The binder covers a surface made of one helix and the neighboring strands of a PepSY domain-containing protein from Rhodobacterales. The helix presents small and polar side chains, while the strands are rich in arginine and lysine. The binder is an antibody Fv, numbered sequentially along each chain rather than by an antibody scheme. All structures and binding outcomes here come from computation, not measurement.

Target sequence: MTRAIALIAAVLAGPALADDDCFVPMADWHPRAAVAEMAQDQGWTVRRIKIDDGCYEIKGRDQTGRRVEVKLHPGTLEVIEIEYDEEDDDD

Starting Fv: VH: QVQLVQSGSELKKPGASVKVSCKASGYTFPANDMNWVRQAPGQGLEWMGWILASGSGTTYAQGFTGRFVFSLDTSVSTAYLQISSLKAEDTAVYYCARPLVVDDGDEITVDGLGVWGQGTTVTVSS VL: DIQMTQSPSTLSASVGDRVTITCRASQSVSNYLAWYQQKPGKAPKLLIYKASSLQSGVPSRFSGSGSGTEFTLTISSLQPDDFATYYCQQDYNIVYTFGQGTKLEIK

Modelled complex:
Amino acid sequence: MTRAIALIAAVLAGPALADDDCFVPMADWHPRAAVAEMAQDQGWTVRRIKIDDGCYEIKGRDQTGRRVEVKLHPGTLEVIEIEYDEEDDDD
Amino acid sequence: QVQLVQSGSELKKPGASVKVSCKASGYTFPANDMNWVRQAPGQGLEWMGWILASGSGTTYAQGFTGRFVFSLDTSVSTAYLQISSLKAEDTAVYYCARPLVVDDGDEITVDGLGVWGQGTTVTVSS
Amino acid sequence: DIQMTQSPSTLSASVGDRVTITCRASQSVSNYLAWYQQKPGKAPKLLIYKASSLQSGVPSRFSGSGSGTEFTLTISSLQPDDFATYYCQQDYNIVYTFGQGTKLEIK
């Protein structure tokens, strides 16, 4: 399995993403199973996958247990945005 | 349709080991966490931990980080719980359980333990 | 770990009664809260997930509410099949925890 996961570490609310809607014809979308598989390859634990403003949105945890919300382009599965909800690393 | 079928009851002496199996059918969603839950006689439910099918993550609840080992054999869709150096207080019913994937058309949810095995009774006595 | 405390521990009620069981978390779990029913000798059965979403096949007399640290399971009109033990469970943290259980007995 080729791991072409180039994590875009610097996801900024830049000028090119001022409107973060995705405009992808439904015929070009990857299936939700592919979204789940991509998340598993990242080591993420997926809790929710939904469609919001024409994009995929994942809620879950990253490999370190940190809560994440990830916005994905549905035609390429490239990460558009990653948001962290709160710290969850103590016990 | 998702089903979990566990191995049969075990009677063991202290110091022995036991390996409980949990065979899954009808489900291969990549968020394939298999949870283990213990219930001692007359007691409540106790989450022991989980293991991901990818093998990339195993989490044990506090108190289960020593003698308890989760493993998977994906070729036969089977999860295992091994308990070594058995003690009398390990006497319990052991359940495997996993989330059920719910797709309502707008959102896929992987919450709650929607599928349970029938339980395996492990009895440890002299 | 997040502690989940149920109240009451035991509840006696009659068929037709409205029953409320409370679950309190030691810290916020958002809506990552599930409720289970368990009868003697049987595996638990999922009733409610996401705090208030009714699992398929569960009667509409069951409902869940709450968010954050305080949650309620309500049975609007108790039926004979509802006498069982009920557990809440948070799945917010990577380490899940159950409440200690509430036994619902026939009066």

In this first baseline, CDR-H3 pairs backbone to backbone with target R47 and I49. CDR-H1 and CDR-H2 reach the helix, and the light chain lies against target R47, R48, R61 and R67. A design's mutations carry forward only if it becomes the new baseline.

## Design 1: CDR-H3 and CDR-L3

The variant with heavy-chain D106R/D111E and light-chain Y92W is predicted to bind about as well as the baseline. Heavy-chain R106 only grazes the target, and E111 loses the aspartate's salt bridges to target R47 and R48. Light-chain W92 keeps its backbone hydrogen bonds but loses the bond to target E86. New CDR-H2 contacts may compensate.

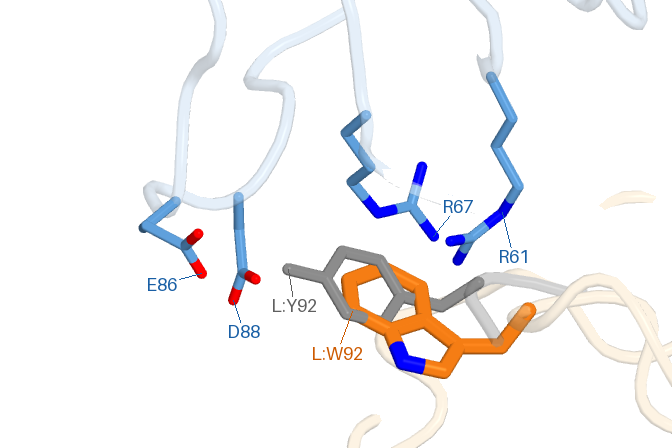
Light-chain Y92W beside target R61, R67 and E86, with the old side chain gray, the new one orange and the target blue. Here and below, any dashes link polar atoms that lie close in one sampled model; some don't hold up in repeat predictions, and the text doesn't count them.

## Design 2: Heavy-chain 110

Consider heavy-chain V110F, in CDR-H3. It is predicted to help binding, and becomes the baseline. Phenylalanine keeps valine's backbone bonds to target R47 and extends its packing to V46 and I49. Covering these nonpolar residues plausibly outweighs several lost contacts with target R48.

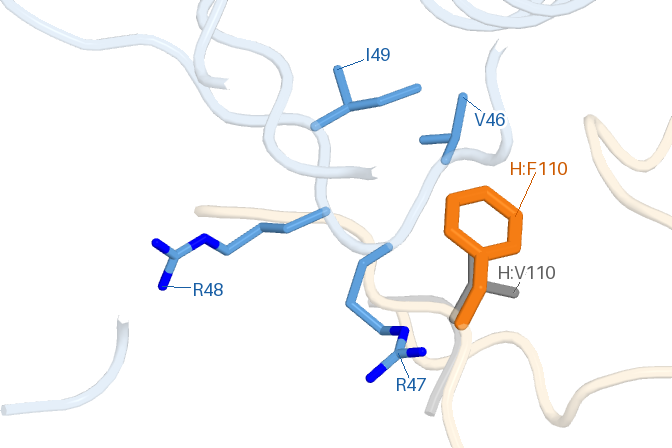
Heavy-chain V110F beside target V46, R47 and I49.

## Design 3: CDR-H1 and CDR-H3

The heavy-chain F29H/D103N/D106I mutant looks like a large step backward in predicted binding. Previously, F29 packed against target A33, D103 formed a salt bridge with target R32, and D106 made little contact. The mutant cannot be placed reliably, and no single mutation can be blamed.

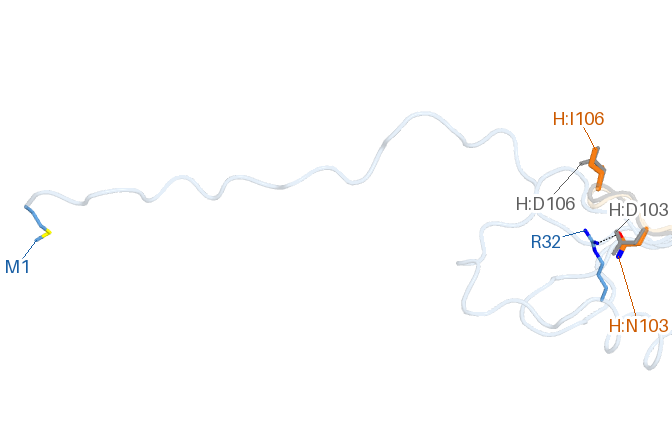
Heavy-chain D106I/D103N with target M1 and R32.

## Design 4: Heavy-chain 52

Set against the baseline, the heavy-chain L52I variant is a weaker predicted binder. This CDR-H2 leucine rests on target G43. Isoleucine branches closer to the backbone and may fit that spot less well, though its placement is too uncertain to tell.

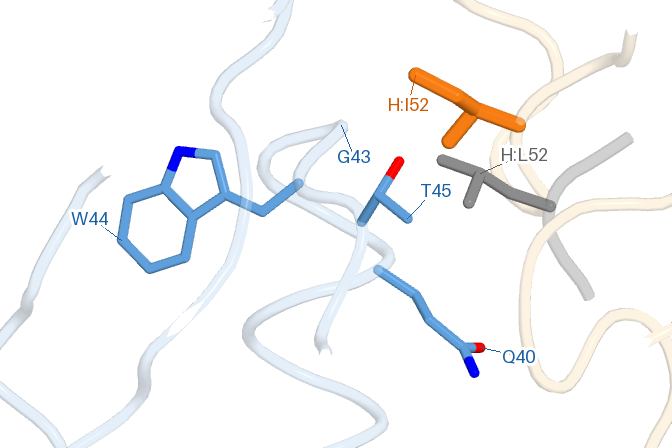
Heavy-chain L52I near target G43, W44 and T45.

## Design 5: Heavy-chain 54

Take heavy-chain S54D, in CDR-H2. It is predicted to hurt binding severely. Serine packs against target Q40 and hydrogen-bonds to its backbone. No dependable structure emerges for the mutant, but aspartate cannot donate that bond and would probably be repelled by target E37 and D41.

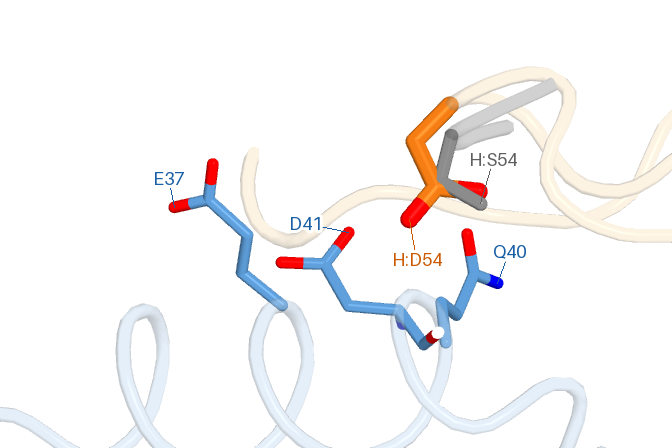
Heavy-chain S54D, laid onto the earlier design's pose, near target E37, Q40 and D41.

## Design 6: Heavy-chain 108

The heavy-chain I108L mutant looks like a step backward in the prediction. Leucine keeps this CDR-H3 position's packing on target R32 and backbone pairing with I49, and even adds packing on I49. The contacts do not explain the loss; perhaps isoleucine's β-branch better supports an extended strand.

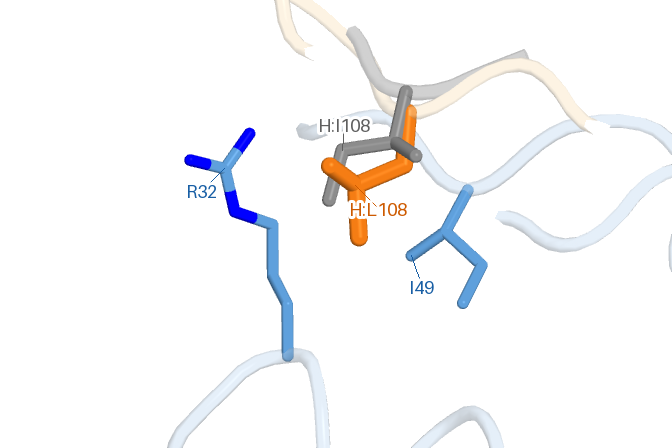
Heavy-chain I108L with target R32 and I49.

## Design 7: Heavy-chain 107

The heavy-chain E107W variant is predicted to bind far more weakly than the baseline. The CDR-H3 glutamate lies against target R48 and K50. Tryptophan adds bulk and removes a complementary charge, a likely cause, although its own position remains unresolved.

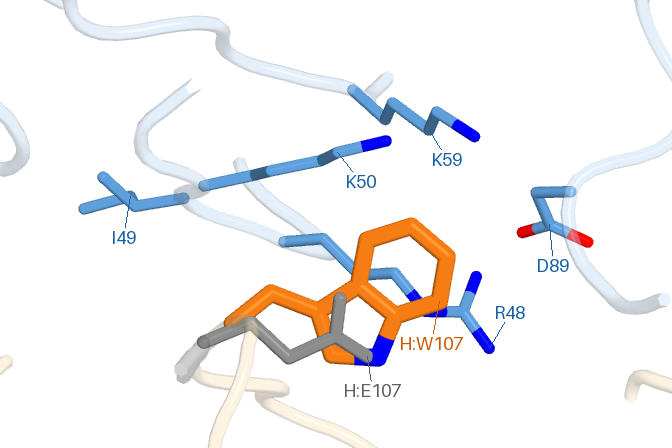
Heavy-chain E107W near target R48 and K50.

## Design 8: The paired strand and CDR-L3

Consider heavy-chain I108P/F110M with light-chain I94T. The combination is predicted to hurt binding greatly, and yields no trustworthy complex. Proline lacks the amide hydrogen for pairing with target I49, methionine replaces the ring on target V46, and light-chain I94 had little contact to lose. Broken strand pairing is plausible but not isolated.

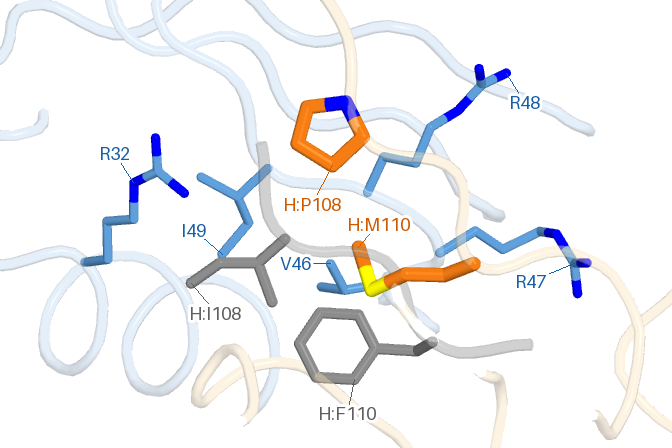
Heavy-chain F110M/I108P along target V46, R47 and I49.

## Design 9: Heavy-chain 33

The heavy-chain D33N mutant looks like a large improvement in predicted binding, and becomes the baseline. This CDR-H1 residue only brushes the target, at Q40 before and T45 after. Elsewhere, heavy-chain L52 gains target W44, and light-chain N93 gains target R61 and G65. Direct contacts explain little; a neutral amide may be cheaper to shield from water than a carboxylate.

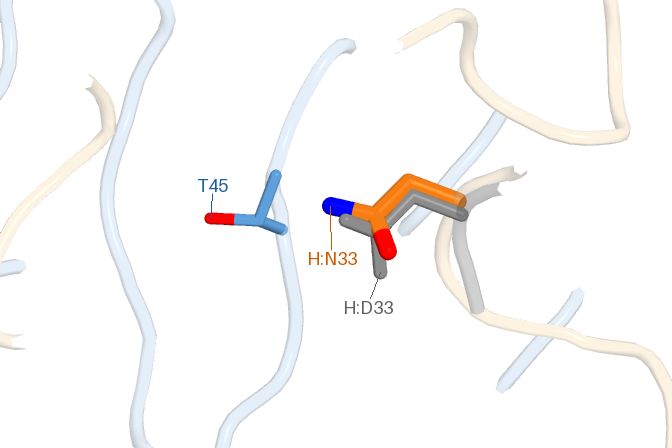
Heavy-chain D33N beside target T45.

## Design 10: Heavy-chain 54

Against the baseline, the heavy-chain S54N variant is an equivalent predicted binder. Asparagine still packs on target Q40 and trades a hydrogen bond to that residue's backbone for one to target D41. Its tolerance suggests that aspartate's difficulty is charge rather than size.

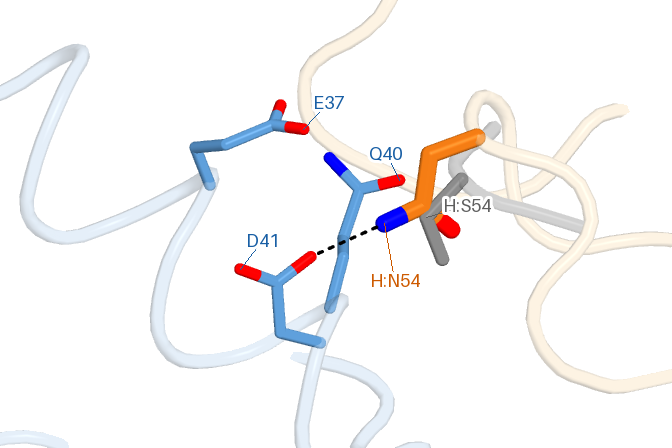
Heavy-chain S54N near target Q40 and D41.

## Design 11: CDR-H1 and CDR-H3

Take heavy-chain N32G/P99R/V102I. It is predicted to hurt binding badly. Glycine gives up N32's packing on target T45 and V46 and its bond to the V46 backbone. Unlike proline, R99 reaches that backbone, but sits near the like charge of target R47. Position 102 stays out of contact. Added CDR-H1 flexibility may contribute, though the effects are inseparable.

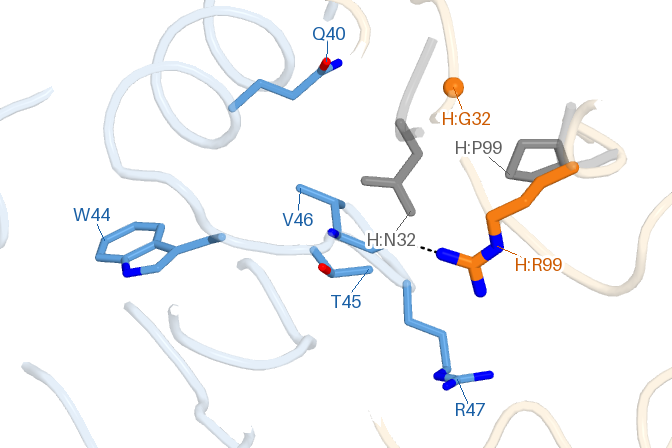
Heavy-chain N32G/P99R near target T45, V46 and R47.

## Design 12: CDR-H1 and the light chain

The mutant with heavy-chain A31Y and light-chain Y32W/D91Q looks like a major setback in the prediction. Heavy-chain Y31 exchanges a backbone bond to target Q40 for packing on A33 and A36, while its neighbors F29 and P30 lose helix contacts. Light-chain W32 still packs on target R47, but Q91 loses the salt bridge there. Either crowding or lost charge could matter.

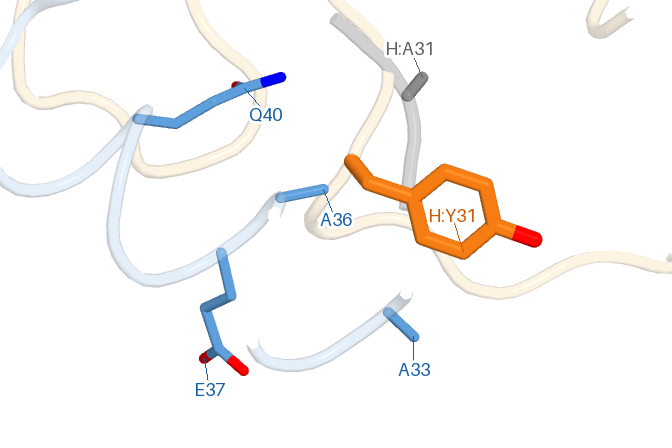
Heavy-chain A31Y beside target A33, A36 and Q40.

## Design 13: CDR-H3 and the light chain

The variant with heavy-chain F110Y and light-chain Y32N/N93L matches the baseline in predicted binding. Heavy-chain Y110 keeps the packing on target V46 and pairing with R47, and light-chain N32 still meets R47. Light-chain L93 largely lets go of target R61 and G65, apparently at little net cost.

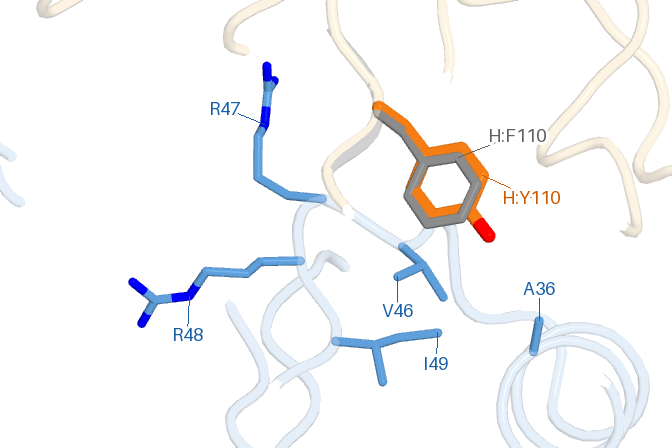
Heavy-chain F110Y beside target V46 and R47.

## Design 14: CDR-H2 and CDR-H3

Consider heavy-chain S54N/P99R/D103H. It is predicted to help binding, and becomes the baseline. N54 stays on target Q40, R99 adds a hydrogen bond to the target V46 backbone, and H103 abandons the salt bridge to target R32. Heavy-chain N33 now bonds to target T45. S54N alone makes no difference and P99R also appears in a much poorer design, so the credit belongs to the combination.

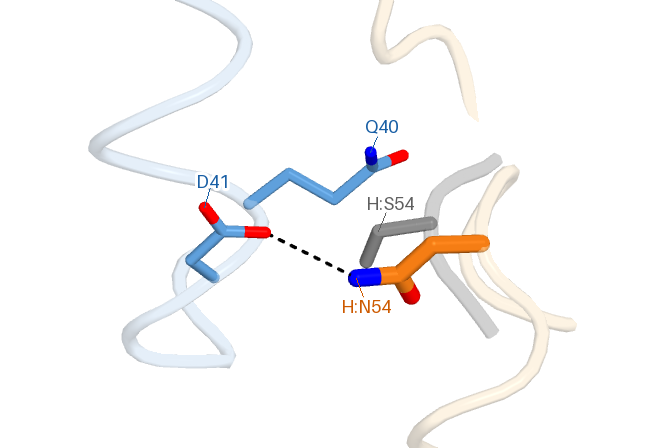
Heavy-chain S54N with target Q40 and D41.

## Design 15: Heavy-chain 56

The heavy-chain S56R mutant looks like an even trade in the prediction. This CDR-H2 serine hardly reaches target Q40, and arginine finds no lasting partner, presumably remaining in solvent.

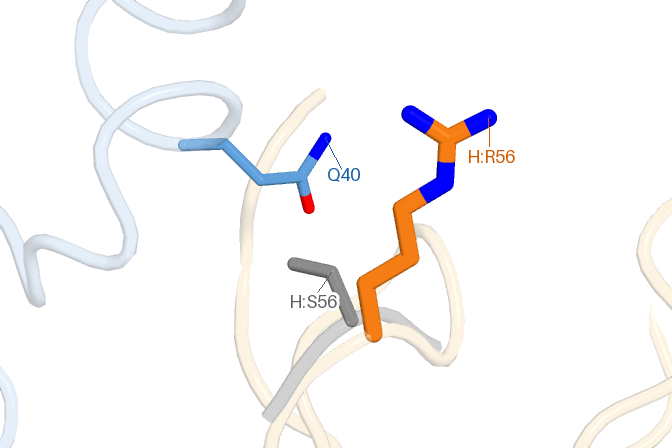
Heavy-chain S56R with target Q40.

## Design 16: Heavy-chain 108

The heavy-chain I108V variant is predicted to bind on a par with the baseline. Valine preserves the contacts with target R32 and I49, although heavy-chain E107 loses its salt bridge to target R48. Taken with the leucine result, this suggests that β-branching matters more than size.

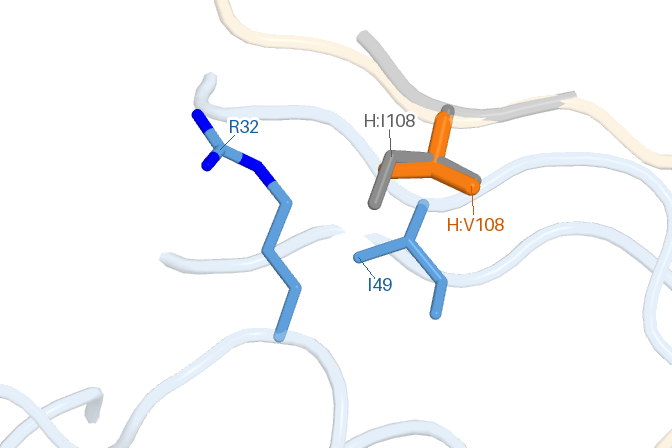
Heavy-chain I108V with target R32 and I49.

## Design 17: Light-chain 32

Take light-chain Y32R, in CDR-L1. It leaves predicted binding essentially unchanged. Arginine packs on target R47 as tyrosine does, despite the like charge, and light-chain D91 loses its salt bridge there. A new backbone pairing between heavy-chain D106 and target I51 may offset this.

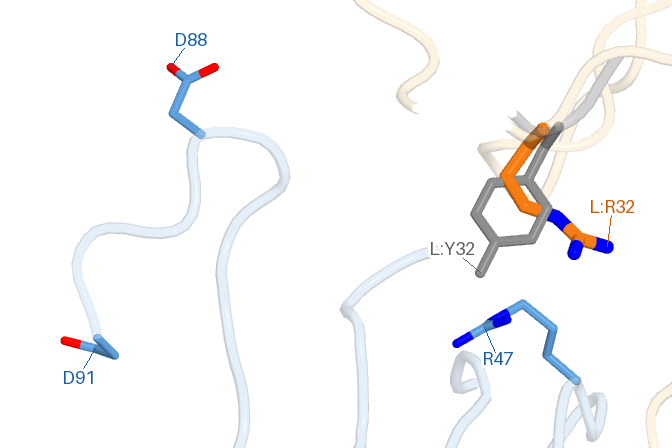
Light-chain Y32R near target R47, D88 and D91.

## Design 18: The heavy-chain loops

The heavy-chain N33H/N54H/D111Q mutant looks like a step backward in predicted binding. H33 packs on target T45 instead of hydrogen-bonding to it, H54 shifts from target Q40 to D41, and Q111 loses the salt bridge to target R47. The costs cannot be separated.

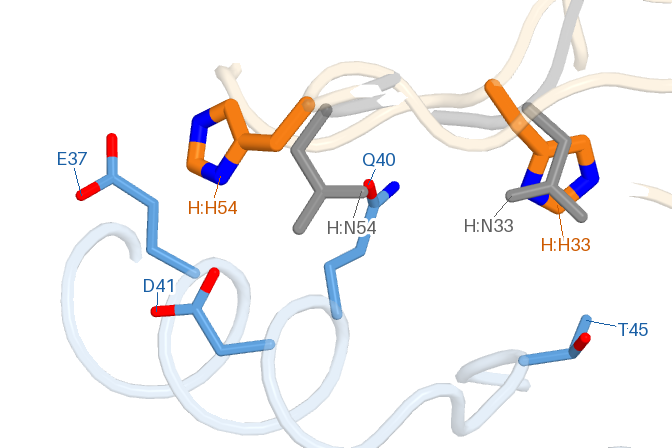
Heavy-chain N54H/N33H near target Q40, D41 and T45.

## What the target asks of a binder

The best overall is design 14, carrying heavy-chain D33N/S54N/P99R/D103H/V110F and the original light chain. Its interface is modelled with confidence, and it is predicted to bind far better than the starting Fv.

Final Fv: VH: QVQLVQSGSELKKPGASVKVSCKASGYTFPANNMNWVRQAPGQGLEWMGWILANGSGTTYAQGFTGRFVFSLDTSVSTAYLQISSLKAEDTAVYYCARRLVVHDGDEITFDGLGVWGQGTTVTVSS VL: DIQMTQSPSTLSASVGDRVTITCRASQSVSNYLAWYQQKPGKAPKLLIYKASSLQSGVPSRFSGSGSGTEFTLTISSLQPDDFATYYCQQDYNIVYTFGQGTKLEIK

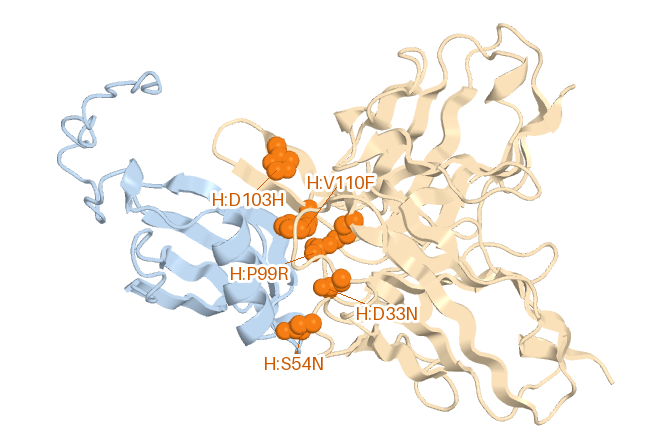
The final complex, with the target pale blue, the binder pale orange and side chains that differ from the start as orange spheres.

The predictions favor a CDR-H3 that pairs with the target strand at R47 and I49. On the heavy chain, this means a β-branched residue at 108, an aromatic ring at 110 over target V46, and glutamate at 107 beside target R48 and K50. Heavy-chain D111 and light-chain D91 meet the charge of target R47, though each bridge is lost in one design without a net penalty.

Around the helix and target T45, the predictions favor asparagine at heavy-chain 33, leucine at 52, and serine or asparagine at 54. Heavy-chain R99 and H103 are supported only in combination, while heavy-chain 56 and light-chain 32 appear tolerant. The predictions argue against aspartate at heavy-chain 33 or 54, isoleucine at 52, tryptophan at 107, and leucine or, less certainly, proline at 108.